# Tuning a nanobody against a Dabb family protein

The target is a Dabb family protein from an unclassified Oceanispirochaeta, possibly just one domain of it.

Target sequence: MVRHIVLFSFNYPLDSNEVQELNSNFDKLPSLIPEVVKYAAGSNMSPENLEKGYQMCYVLDFKDAKDRDTYLVHPHHKAFVESAKPVLKDVLVFDFVPGEV

Starting nanobody: EVQLVESGGGLVQPGGSLRLSCAASGSVSRIRFMAWYRQAPGKGRELVAGIFSDGSLEYADSVKGRFTISRDNAKNTLYLQMNSLRPEDTAVYYCAFLILENDNNEYEKYWGQGTLVTVSS

A model of the two together, with the target as the first chain:
Amino acid sequence: MVRHIVLFSFNYPLDSNEVQELNSNFDKLPSLIPEVVKYAAGSNMSPENLEKGYQMCYVLDFKDAKDRDTYLVHPHHKAFVESAKPVLKDVLVFDFVPGEV
Amino acid sequence: EVQLVESGGGLVQPGGSLRLSCAASGSVSRIRFMAWYRQAPGKGRELVAGIFSDGSLEYADSVKGRFTISRDNAKNTLYLQMNSLRPEDTAVYYCAFLILENDNNEYEKYWGQGTLVTVSS
């Protein structure tokens, strides 16, 4: 299993129409792209002030790295990336296999 | 455990129609998305049509105007009406539900075993 973690920082407030639309579009990707096995998303609620400006987190699980790669080049993912570009200030991506150190 | 069973596949001539059904059984708490996917020989699985929990619909461009997705919430059943079928619609059709796992706000996708649709003269 490959776990794909995405953190977003936005050019707009979290409650803006722009961010709400981006989140709505991201939330459709697990449905539109068959390779996504599990999905969770949420805004930062950590009290430590260590989020470094990142405001929203998305976690996706894939069967393997091949399926993760298929997701990354999928037409629906590409369309999401294009729609997200003007809204996103910064993106951090971290992929790992659970249990491999 | 959620179990999905497709039915309604078969052999049909070009221009014909089929209606697929997908019945869900087991403990179904919250469904975010219900959809039909298809996989032709030697190809990847692709979305055909889907219904989100807010009632909004998604169709692949190749099936728009020919296929209609619908659901019966009382029976937890998803349908696909396929009209004006073409040879390129030949595939194994799978239903899938994206369901909230417990109260942890995580979604997991469940698949049926598939039903074969063959469009050939």

The site runs from a target helix (Asp27 to Leu32), through a loop (Ile33 to Val36), into a strand (Val37 to Ala40). Nanobody numbering is sequential, and each trial alters the current lead, initially the starting design. All structures and binding effects are computed, not measured.

## CDR2 and the strand contact

The binder's Phe52 rests on target Lys28 and Ser31, while its Tyr107 pairs backbones with target Tyr39. Which way would F52Q with Y107V move binding?

Prediction: Probably nowhere. Gln52 only grazes Ser31, but Val107 keeps the pairing and packs against Tyr39, so losses and gains may cancel.

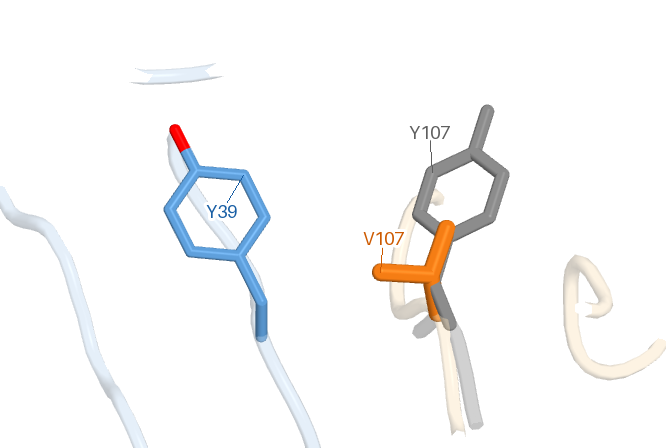
Y107V beside Tyr39, with the old side chain gray, the new one orange and target residues blue. Each close-up shows one of several predicted models, with close polar atoms joined by dashes; the discussion ignores those that don't recur across predictions.

The binder's Phe33, in CDR1, leans on target Ser31. Does F33V, with Y107G at the strand pairing, qualify as an improvement?

Prediction: It doesn't; binding goes down. Both contacts survive, and binder Asp54 and Ser56 even reach target Lys28. Glycine's flexibility may loosen CDR3, or valine may cover Ser31 less well.

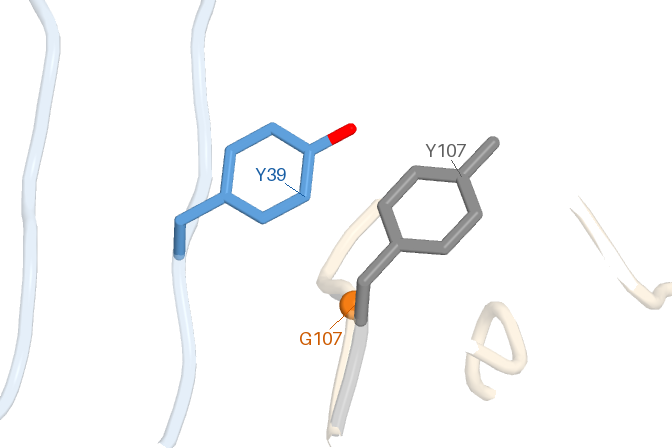
Y107G beside target Tyr39.

The binder's Arg32 bonds to target Asp27 through both charge and backbone, and its Glu108 lies against target Lys38. Would I regret ordering R32L with E108F?

Prediction: Probably; binding gets worse. Phe108 touches target Val37 and Lys38, but Leu32 has no lasting contact. Losing the salt bridge is a plausible cause.

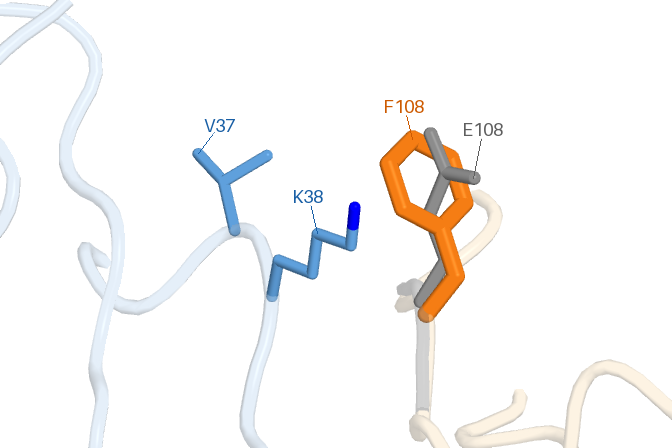
E108F beside target Val37 and Lys38.

How is binding affected by F52I with Y107T, replacing the binder's rings at the target helix and Tyr39?

Prediction: Negatively. Ile52 keeps Lys28 but loses Ser31, while Thr107 adds a hydrogen bond to Tyr39's backbone. The similar first trial stays level, so the contacts don't readily explain this drop.

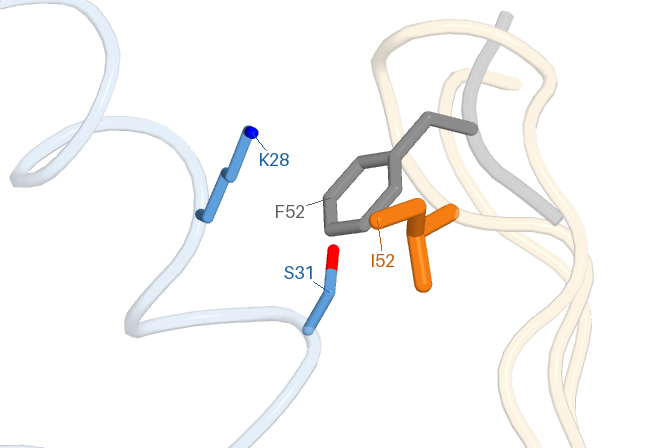
F52I beside target Lys28 and Ser31.

## CDR3 along the target loop and strand

The binder's Glu106 skims the target strand next to the Tyr107 pairing, and its Lys109 hydrogen-bonds to the backbone of target Pro30, Ile33, Val36 and Val37. Does binding go down after E106V, Y107W and K109M?

Prediction: Yes, sharply, and no reliable pose emerges. Methionine lacks lysine's amine for bonding to backbone carbonyls, making K109M a suspect, though it isn't tested alone.

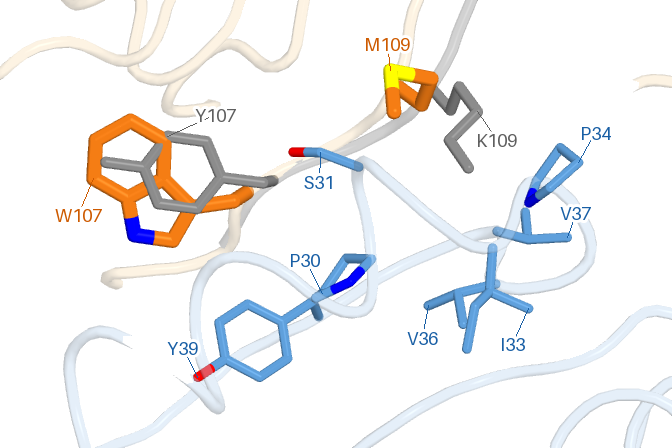
K109M and Y107W, with target Pro30, Ile33, Val36, Val37 and Tyr39.

Suppose the lead acquires R32K, at the salt bridge to target Asp27, and E106Y, where glutamate hardly meets the strand. Where does binding go?

Prediction: Upward, and both changes enter the current lead. Lys32 keeps the salt bridge, and Tyr106 settles against target Tyr39, Ala40 and Val59. Binder Tyr107 now packs on Tyr39, and Lys109 also bonds to target Pro34's backbone. The new ring probably helps by covering nonpolar surface.

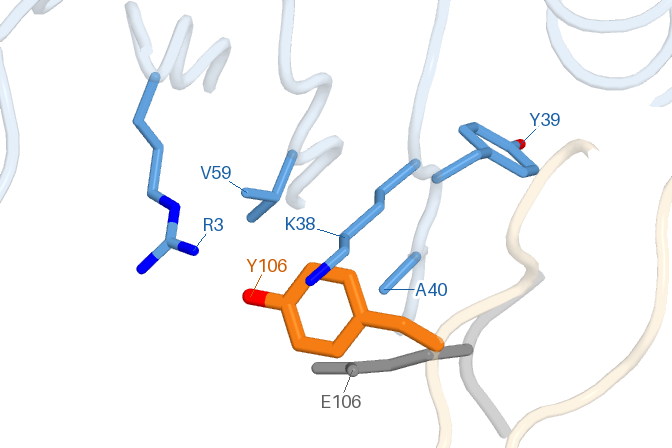
E106Y among target Lys38, Tyr39, Ala40 and Val59.

Binder Tyr107, Glu108 and Lys109 meet the target's Tyr39, Lys38 and loop backbone, respectively. Are Y107D, E108R and K109R together worth the budget?

Prediction: No; binding falls steeply. Asp107 holds Tyr39, but Arg108 leaves Lys38, perhaps repelled by it. Arg109 loses the bonds to target Pro34 and Val37, suggesting its broader tip fits poorly.

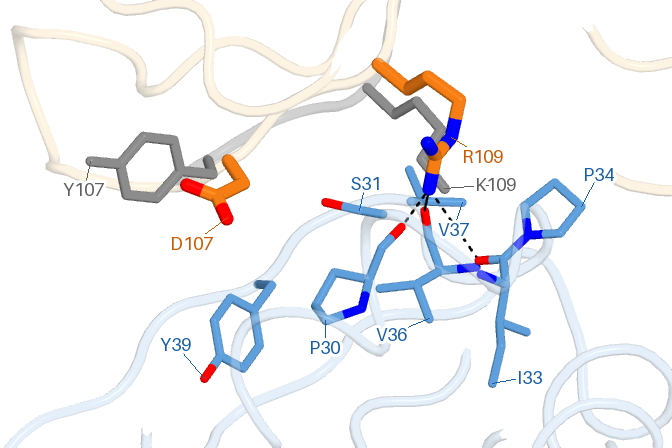
K109R and Y107D, with target Pro30, Pro34, Val37 and Tyr39.

Would I regret Y106I, Y107V and K109E, which replace both binder tyrosines on the target strand and the lysine at its loop?

Prediction: Very likely; binding is far weaker, with no dependable pose. Glutamate would point negative charge at carbonyl oxygens, and removing Tyr106 may add to the cost.

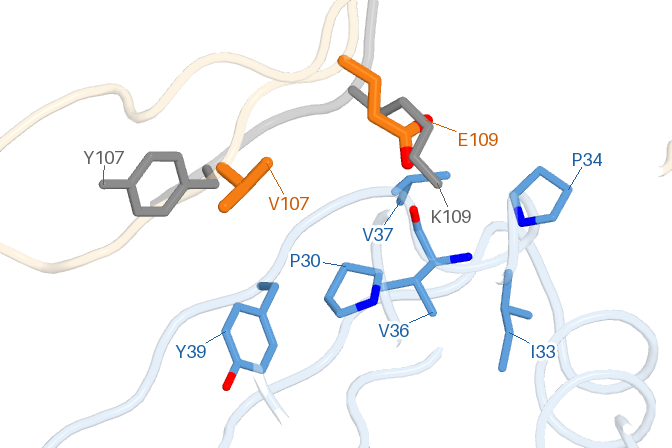
K109E and Y107V, with target Pro30, Ile33, Val36 and Tyr39.

Binder Phe52 now touches target Lys28, Ser31 and Leu32, and Glu108 still meets target Lys38. What do F52L and E108D do to binding?

Prediction: Very little, so the lead stands. Leu52 retains only Lys28, Asp108 stays on Lys38, and binder Phe33 picks up target Pro30. Both positions appear to tolerate smaller, similar residues.

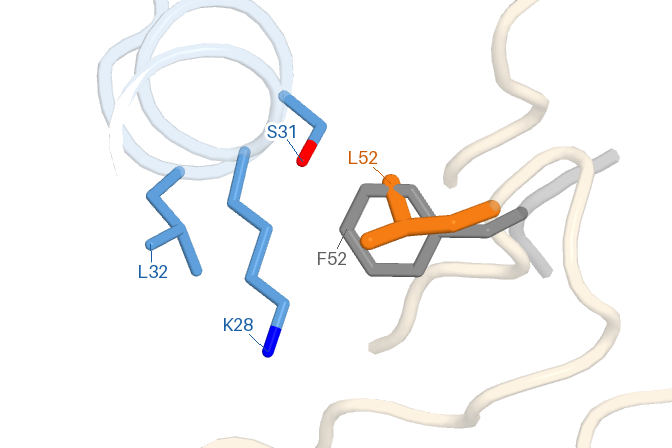
F52L beside target Lys28, Ser31 and Leu32.

Does binding drop with Y106E, Y107D and K109R, again altering the binder's strand-facing tyrosines and loop-bonding lysine?

Prediction: Yes, heavily, and the nanobody finds no convincing pose. Giving up Tyr106's packing while disturbing Lys109's bonds may remove too much support at once.

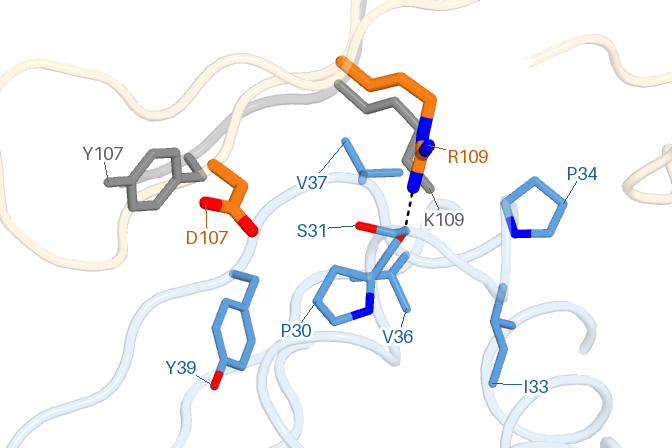
K109R and Y107D, with target Pro30, Ile33, Val36 and Tyr39.

## The helix face and neighbouring strand

Binder Phe33 sits against target Ser31, while Asn105 just brushes target Ala40. Which way would F33L with N105Q take binding?

Prediction: Downward, most likely. Both replacements keep similar contacts, leaving the cause unclear. As with F33V, the result is consistent with a preference for a ring here.

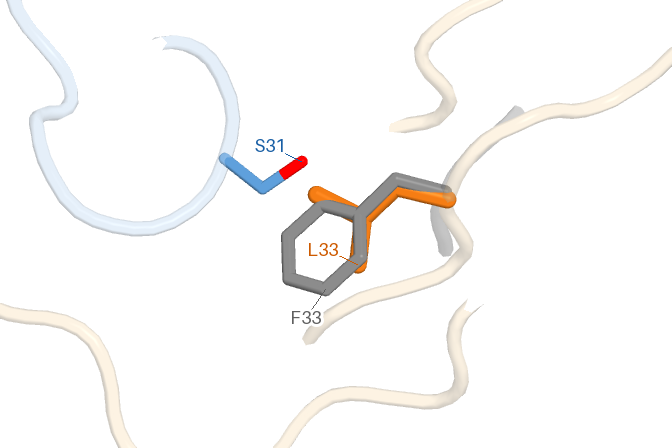
F33L beside target Ser31.

Binder Leu98 scarcely reaches target Pro30 and Ser31, and Tyr107 lies along target Tyr39. Does L98R with Y107D earn a place?

Prediction: It does; binding goes up, and both are carried forward. Arg98 forms a salt bridge and backbone hydrogen bond with target Asp27, bonds to Ser31 and packs on Pro30. Asp107 keeps Tyr39 but sits near Asp27's like charge, and binder Lys109 loses its bonds to target Ile33 and Pro34. Arginine's long, charged reach likely outweighs these costs.

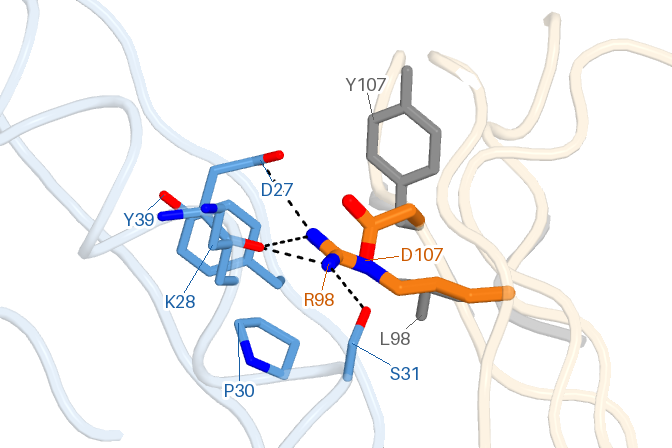
L98R and Y107D, with target Asp27, Pro30, Ser31 and Tyr39.

Binder Arg98 now grips the target helix, and Tyr106 rests on target Ala40. Is R98S with Y106I an order I'd regret?

Prediction: Probably; binding gets much worse. Ser98 barely reaches target Ser31, and Ile106 shifts to target Lys38. Serine seems too short to replace arginine's network, and the lost ring may matter too.

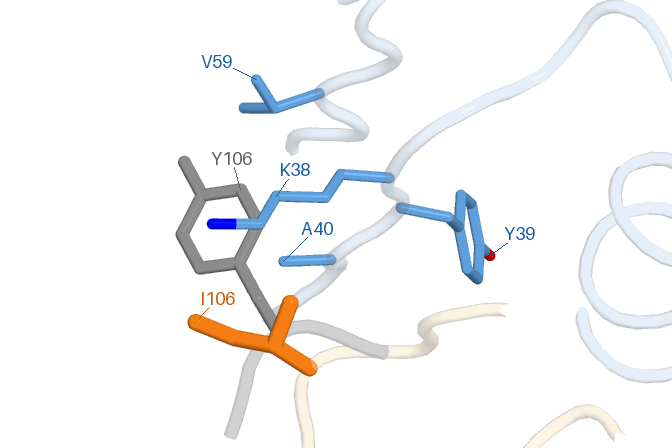
Y106I among target Lys38, Tyr39, Ala40 and Val59.

Binder Met34 and Leu100 make no stable target contact, while Phe52 covers target Lys28 and Ser31. How does binding respond to M34Q, F52W and L100R?

Prediction: Positively, and all three join the current lead. Trp52 extends to target Leu32, Arg100 grazes target Asp27, and Gln34 stays out of contact. Binder Lys109 regains target Ile33 and Pro34. The larger ring may cover the helix better, though its share isn't isolated.

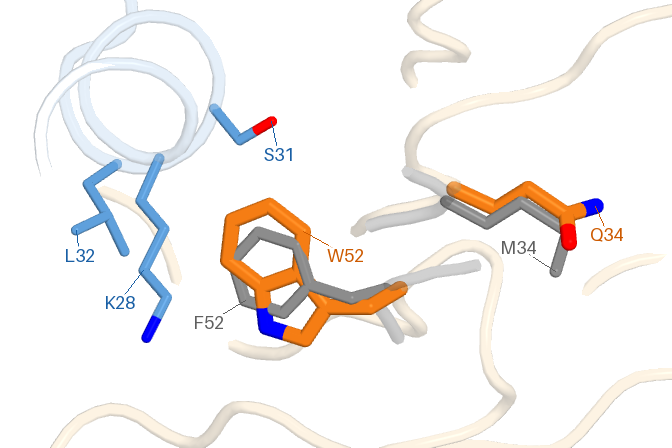
F52W and M34Q, with target Lys28, Ser31 and Leu32.

Binder Arg98 bridges to target Asp27, Arg100 hovers nearby, and Tyr106 touches target Ala40. Does binding decline after R98K, R100Y and Y106K?

Prediction: Yes, greatly. Lys98 keeps only the hydrogen bond to target Ser31, Tyr100 and Lys106 find no steady partner, and binder Asp107 loses target Tyr39. Positive charge alone apparently cannot preserve Arg98's contacts in this combination.

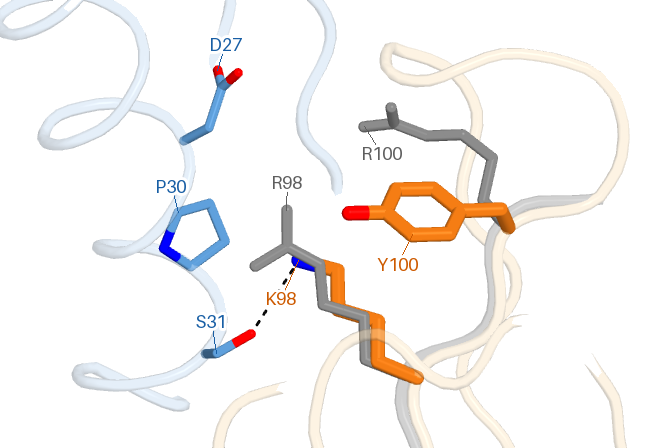
R98K and R100Y near target Asp27, Pro30 and Ser31, with the old binder laid onto the new pose.

Binder Tyr106 and Asp107 hold target Ala40 and Tyr39. Where would Y106I with D107G send binding?

Prediction: Far downward. Both new residues only skim the strand, the backbone pairing disappears, and binder Glu108 and Lys109 lose contacts too. Removing the ring while adding flexibility probably lets CDR3 peel away.

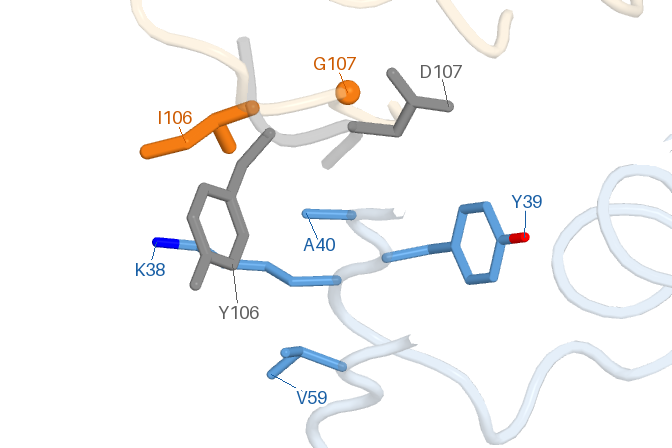
D107G and Y106I beside target Lys38, Tyr39 and Ala40.

## What this target wants

The best design carries R32K, M34Q, F52W, L98R, L100R, E106Y and Y107D. It has a confidently modelled interface and is predicted to bind far better than the start.

Final sequence: EVQLVESGGGLVQPGGSLRLSCAASGSVSRIKFQAWYRQAPGKGRELVAGIWSDGSLEYADSVKGRFTISRDNAKNTLYLQMNSLRPEDTAVYYCAFRIRENDNNYDEKYWGQGTLVTVSS

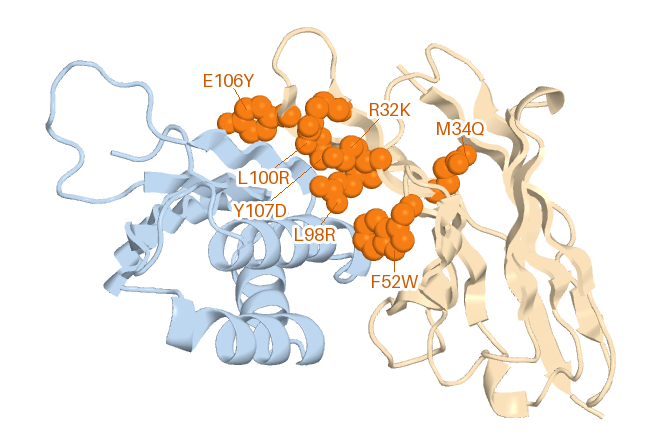
The final complex, with the target pale blue, the binder pale orange and side chains that differ from the start as orange spheres.

The predictions favor three CDR3 anchors: Arg98 at target Asp27 and Ser31, Tyr106 over target Ala40, and Lys109 against the target loop's backbone. Every trial replacing any of them fares far worse, although always alongside other changes.

At the helix, they favor binder Phe33 and Trp52, though smaller residues at 52 are sometimes tolerated. Binder position 107 pairs with target Tyr39 through its backbone and accepts varied side chains, while an acid at 108 suits target Lys38. Framework Tyr37, Arg45 and Trp111 surround target Pro34, and framework Leu47 meets target Leu32, all untested.

The predictions argue against glycine at binder position 107, positive charge at 108, removing positive charge near target Asp27, and treating lysine and arginine as interchangeable at 98 or 109.